The target, a DUF2188 domain-containing protein from Rhodanobacteraceae: MPRHTIEYHIADMDGSWGIFREGVQIAARTDAADAIAFANFFADRETLIAAHPVRVSADVYLHRELRRMRNAA

The starting binder, a 121-residue nanobody: QWQLVESGGGLVQAGGSLRLSCTASGRDSNVVLDGWYRQTAGNEREWVAFIFITGTTYYADSVKGRFTISRDNAKNTVYLQMNSLKPEDTAVYYCARIAWDEEELVFYHYWGQGTPVTVSS

Co-folded model of the target and the binder:
């Protein structure tokens, strides 16, 4: 059977960061760093348990926030 | 690509301290965070602490107040200072690095091979 990559996605939700698994929202966080950590922790946990590939992506709004955080560092 | 090597694990008495180190080597990339996870036999890997590029730190409730994560950018090394150790802290400790691909808008996760910590009563 072809292996399906499970998609985690972080997207701006007008005042918070939504975390989606296969298009279904599983969480929301107000802090971008927390949202990134949350999504990657769940994706990594799923990789270990379910033995299928997992991918974590983000929208352009999180990309903009990451650039801001890097510049402030 | 990042290669991560943990060190500093070992056997310690309850109430003791250990300092774990994680040294990263590889090409420059957009590092977002470094962190520590742990895993006991037969259990899921659980997060312990992480530190963001801004320096902000986060801790699991079970280690808050006892463990401290820090970073030395000159050495490309992340530390986990573990104080007041308990037998429940016995685990293999893994360091992790998350990087960001600006072109594909995806995160990549890199793991070390782990360093075992045993806390005896």
């Amino acid at each position: 059977m072809p292996r399906h990559t499970i998609e985690y996605h972080i997207a701006d939700m007008d005042g918070s960061w939504g975390i989606f698994r296969e298009g279904v929202q599983i969480a929301a966080r107000t802090d971008a760093a927390d949202a990134i950590a949350f999504a990657n922790f769940f994706a990594d946990r799923e990789t270990l348990i379910a033995a299928h590939p997992v991918r974590v992506s983000a929208d352009v709004y999180l990309h903009r926030e990451l650039r801001r955080m890097r510049n402030a560092a | 690509q990042w290669q991560l090597v943990e060190s500093g694990g070992g056997l310690v008495q309850a109430g003791g301290s250990l300092r774990l180190s994680c040294t990263a080597s590889g090409r420059d990339s957009n590092v977002v965070l470094d962190g520590w996870y742990r895993q006991t036999a037969g259990n899921e890997r659980e997060w312990v602490a992480f530190i963001f590029i801004t320096g902000t730190t986060y801790y699991a409730d079970s280690v808050k107040g006892r463990f401290t994560i820090s970073r030395d950018n000159a050495k490309n090394t992340v530390y986990l200072q573990m104080n007041s150790l308990k037998p429940e802290d016995t685990a293999v400790y893994y360091c992790a690095r998350i990087a960001w691909d600006e072109e594909e808008l995806v995160f990549y996760h890199y793991w070390g091979q782990g360093t075992p910590v045993t806390v005896s009563s």

The site comprises a target helix spanning A33 to I49, a strand from R55 to A58, and a second helix spanning V60 to R70. Its nonpolar side chains are interspersed with charged ones, including D31, D34, D44, R67 and R70. The binder's CDR3 pairs with the strand, while all three CDRs and part of the framework meet the helices. Numbering is sequential along each chain and follows no antibody scheme. All structures and binding effects here come from prediction, with nothing measured.

Candidate 1, E102->R, modelled with the target, is seemingly a much weaker binder than the starting design, which is the first incumbent. CDR3's E102 forms salt bridges with target R67 and R70, whereas arginine only rests against target H63. Binder N30 also loses its hydrogen bond to target R70. Reversing the charge beside these arginines probably costs more than new hydrogen bonds elsewhere repay.

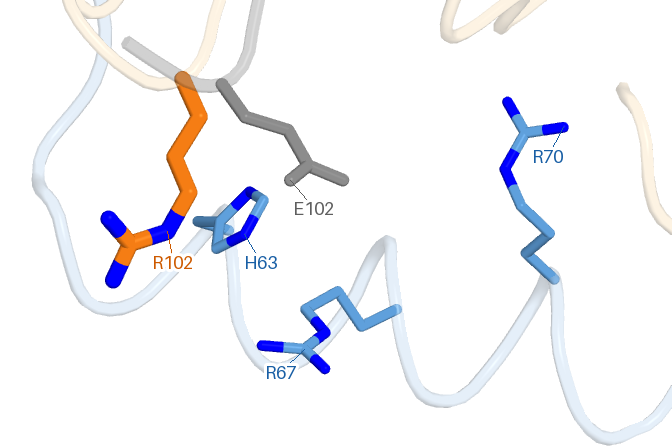
E102->R, with the old side chain in gray, the new one in orange, and target H63, R67 and R70 in blue. Only one of the repeated predictions is pictured each time, with dashes for its possible hydrogen bonds; the description keeps to bonds found in a majority of the models.

Candidate 2, L105->I, is predicted to hinder binding severely. Both residues at this CDR3 position make a backbone hydrogen bond with target A58 and touch target H63, and isoleucine adds packing against A58. The contacts do not explain the loss.

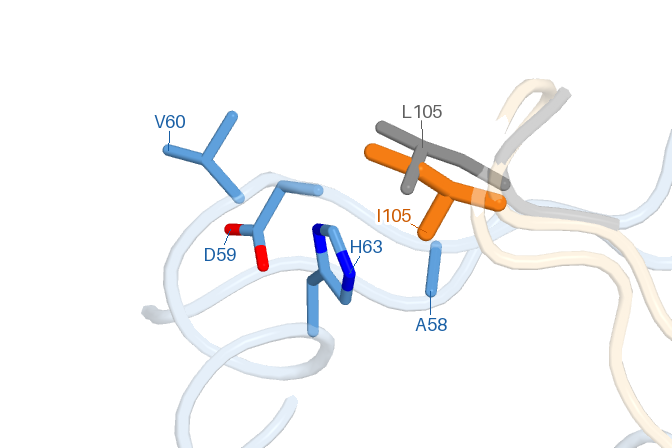
L105->I beside target A58, D59, V60 and H63.

If the binder acquires F50->T/F52->L/F107->I, as in candidate 3, the complex is expected to be far less stable. No reliable pose emerges. In the incumbent, CDR2's F50 covers target A37, F52 meets target A33, I36 and M69, and CDR3's F107 sits among target I36, V56, A58, L62 and L66. Removing all three rings plausibly strips away too much nonpolar packing, though their shares cannot be separated.

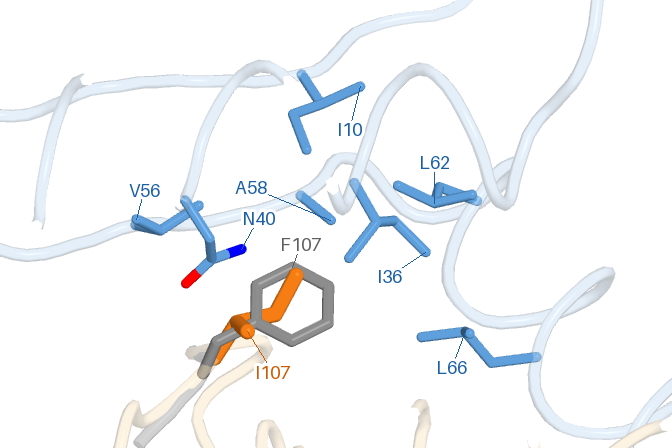
F107->I among target I10, I36, N40, V56, A58, L62 and L66.

Computed outcome of candidate 4, E102->D/L105->H/F107->V: a greatly destabilized complex. The binder cannot be placed with confidence, so the new contacts are unknown. Aspartate shortens the reach toward target R67 and R70, histidine brings a polar ring near target H63, and valine offers little bulk to the pocket that holds binder F107. Any of these could contribute.

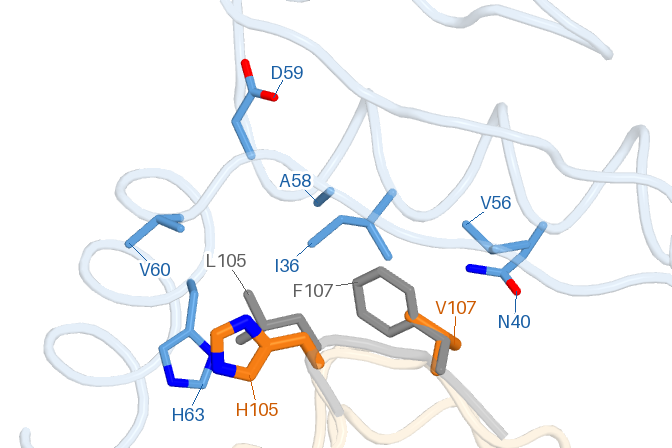
F107->V and L105->H with target I36, N40, V56, A58, V60 and H63.

The short version for candidate 5, F107->W: likely worse binding in the model. Tryptophan reaches the same nonpolar target residues and adds a hydrogen bond to target H63, but the backbone hydrogen bond with target V56 disappears. Framework contacts shift too, and binder E44 loses its salt bridge to target R45. The larger ring may fit only by disturbing the strand pairing.

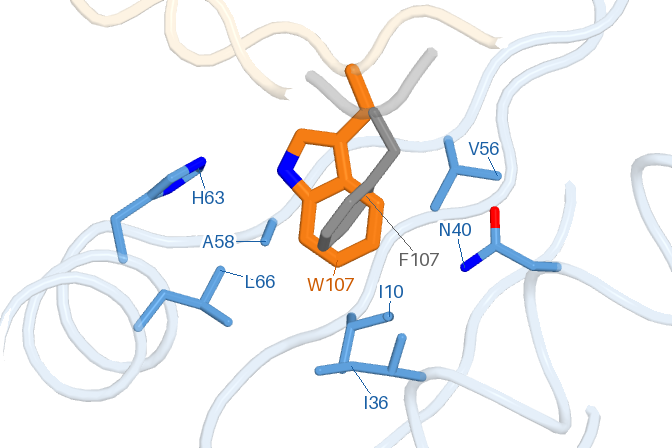
F107->W among target I10, I36, N40, V56, A58, H63 and L66.

The modelled complex suggests that candidate 6, F50->L, loosens binding relative to the incumbent. Phenylalanine lies against target A37, which leucine only grazes. Alanine projects so little from its helix that the binder probably has to supply the bulk to close this gap.

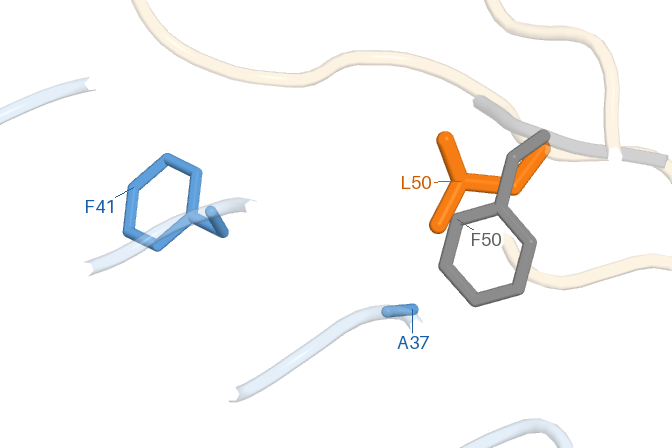
F50->L opposite target A37 and F41.

Candidate 7, I98->V, appears to be a weaker binder when modelled. This CDR3 residue contacts target N40 both before and after the mutation. Valine is one carbon smaller and may fit less snugly, but the contacts show no clear cause.

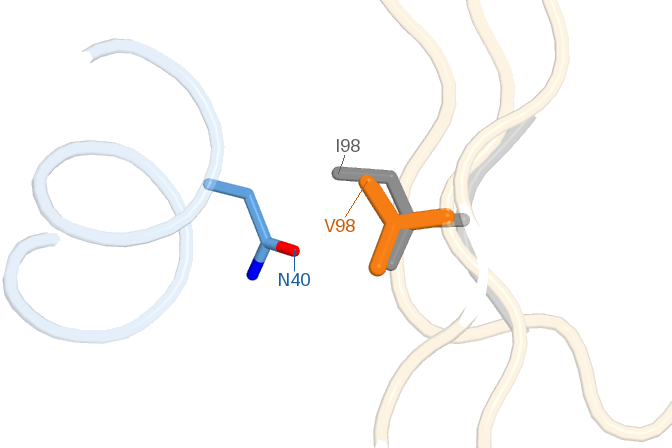
I98->V next to target N40.

In candidate 8, F52->E/Y58->V/F107->Y is computed to hinder binding greatly. Glutamate gives up F52's packing with target I36 and M69 and puts a negative charge near target D31. Valine loses Y58's contacts with target D31 and A33. Tyrosine at 107 keeps the strand pairing and hydrogen-bonds to target H63, but leaves target L62 and L66. Binder I53 and T54 also come away from target M69. Repulsion and lost packing are both plausible causes.

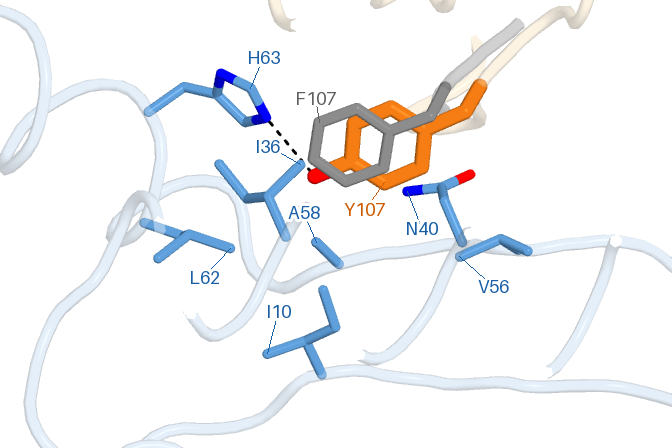
F107->Y among target I10, I36, N40, V56, A58, L62 and H63.

With Y58->N, candidate 9, the complex is expected to be about as stable as before. The CDR2 tyrosine hydrogen-bonds to target D31 and leans on A33, while asparagine merely brushes target D34. Those tyrosine contacts apparently add little, perhaps because water can satisfy the aspartate equally well. The incumbent stays.

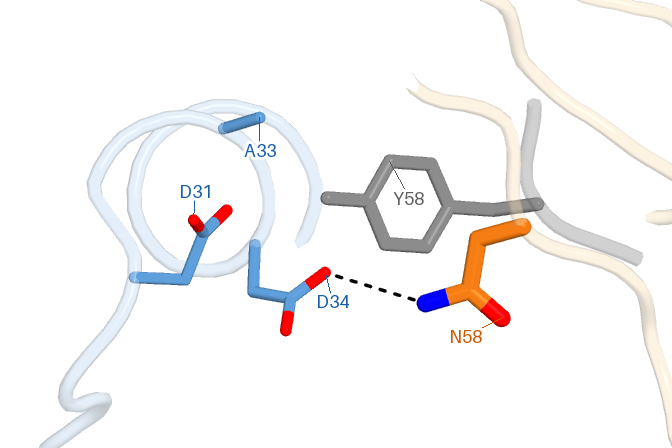
Y58->N near target D31, A33 and D34.

Predicted outcome of candidate 10, V32->I/E104->N/F107->I: strong destabilization, with no dependable pose to inspect. In the incumbent, CDR1's V32 touches target I36 and CDR3's E104 hardly reaches target R55. Losing the well-enclosed ring of F107 is a natural suspect, as in candidate 3, but neither candidate isolates it.

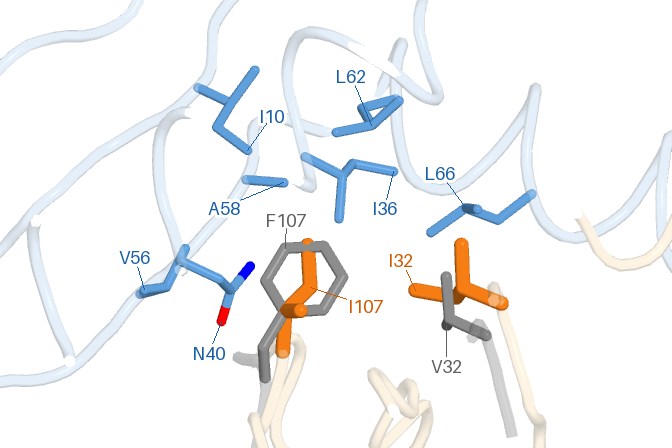
F107->I and V32->I with target I10, I36, N40, V56, A58, L62 and L66.

In brief, for candidate 11, F107->L: much worse predicted binding. Leucine retains the backbone hydrogen bond and packing with target V56 but loses target I36, A58, L62 and L66, and binder V106 slips off target S57. This single mutation suggests that strand pairing is not enough, and that the side chain must also span the pocket between the strand and the helices.

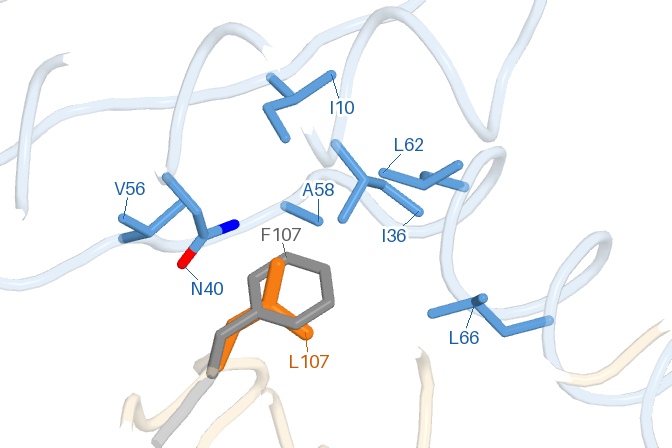
F107->L among target I10, I36, N40, V56, A58, L62 and L66.

Modelling suggests that candidate 12, L33->V/F50->T/L105->I, binds more loosely than the incumbent. CDR1's L33 and CDR2's F50 both cover target A37; valine now only skims it, and threonine has no lasting target contact. Isoleucine at 105 keeps the backbone bond to target A58. Uncovering A37 may contribute, but the contacts do not explain why this combination fares less badly than L105->I alone.

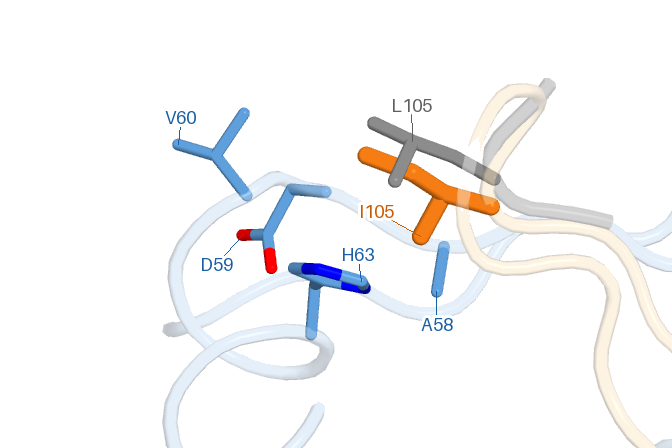
L105->I alongside target A58, D59, V60 and H63.

Candidate 13, I53->G, looks like a far weaker binder in the modelled complex. CDR2's I53 lies against target M69 and R70, whereas glycine makes no sustained contact. Binder L33 also loses target A37. Removing the side chain probably sacrifices a nonpolar hold on the second helix, and may make the loop more flexible.

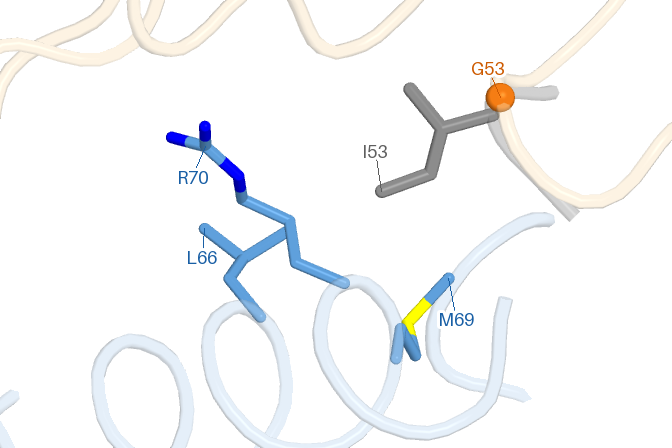
I53->G facing target L66, M69 and R70.

Candidate 14, T56->K, is predicted to help binding greatly. The CDR2 threonine has no consistent partner on the target, but lysine forms salt bridges with target D31 and D34. Its length and positive charge seem well matched to this acidic pair. Elsewhere, binder L33 replaces V32 against target I36, binder Y37 moves from target F41 to D44, and binder E44 loses its salt bridge to target R45. This candidate becomes the incumbent, carrying K56 forward.

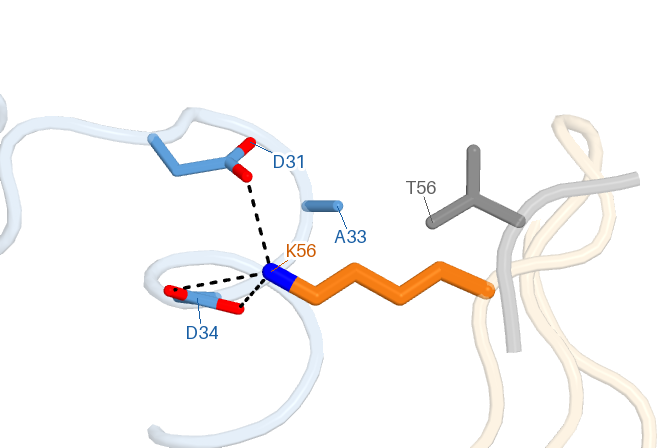
T56->K near target D31, A33 and D34.

If that incumbent acquires L33->Y/Y58->L/H109->T, giving candidate 15, the complex is expected to be more stable. Tyrosine at 33 keeps contact with target I36 and A37, offering them a broader surface. Y58, which in the incumbent hydrogen-bonds to target A33 and D34, gives way to a leucine that scarcely meets the target. In CDR3, threonine preserves H109's hydrogen bond to target D44 but drops target N40. Binder V32 regains target I36, and binder Y37 returns from target D44 to F41. Better packing along this helix may outweigh the lost hydrogen bonds, though no single mutation can be credited. All three enter the new incumbent.

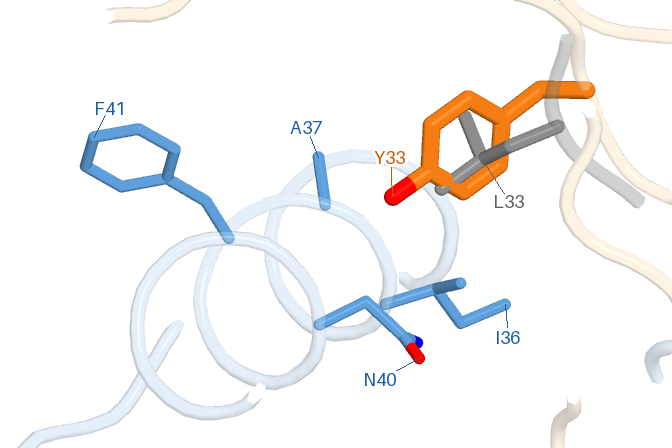
L33->Y beside target I36, A37, N40 and F41.

Modelled outcome of candidate 16, Y33->R/F52->Q/L105->Q: a complex far less stable than the incumbent's. Arginine trades packing with target I36 and A37 for a salt bridge to target D44. Glutamine at 52 loses target I36 and M69 and only brushes A33 and A37. Glutamine at 105 keeps its backbone bond but shifts from target H63 to V60. Together, the polar replacements seem to surrender more in nonpolar contact than the salt bridge returns.

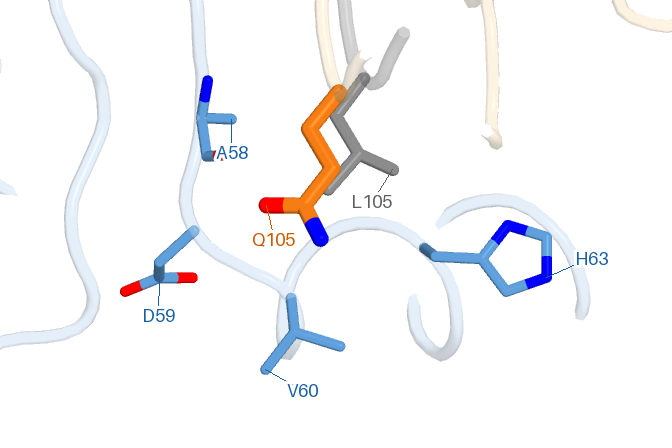
L105->Q beside target A58, D59, V60 and H63.

The best design overall is candidate 15, which carries L33->Y/T56->K/Y58->L/H109->T. It has a confidently modelled interface and is predicted to bind far better than the start.

Its sequence: QWQLVESGGGLVQAGGSLRLSCTASGRDSNVVYDGWYRQTAGNEREWVAFIFITGKTLYADSVKGRFTISRDNAKNTVYLQMNSLKPEDTAVYYCARIAWDEEELVFYTYWGQGTPVTVSS

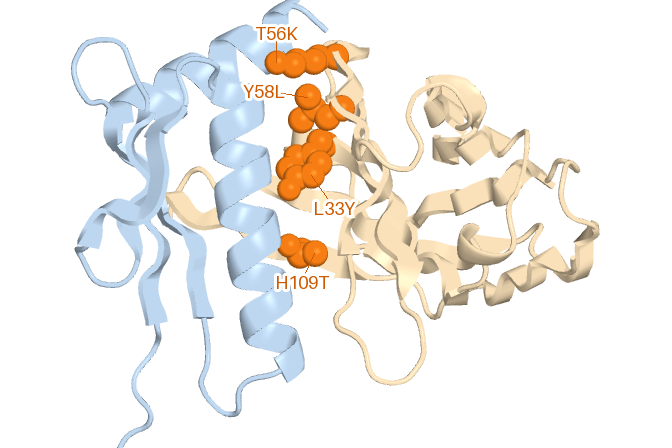
The whole final complex, with the target in pale blue, the binder in pale orange, and side chains that differ from the start as orange spheres.

The predictions favor a binder that pairs its CDR3 backbone, at 105 and 107, with target A58 and V56 and fills the adjoining pocket with phenylalanine at 107. Both leucine and tryptophan do worse there. Around this center they favor substantial nonpolar side chains: F50 over target A37, I53 against target M69 and R70, and I98 at target N40, with leucine preferred to isoleucine at 105. Aromatic residues at 33 and 52, and T109 against target D44, have support only from combined mutations. Position 58 appears tolerant.

For charge, the predictions favor complementing the target, most clearly with lysine at 56 beside target D31 and D34. Glutamate is preferred to arginine at 102, although its starting salt bridges to target R67 and R70 are absent from the final model. They argue against placing like charges together, shrinking the side chains that cover the target's nonpolar patches, and trading that cover or the strand pairing for an extra polar contact.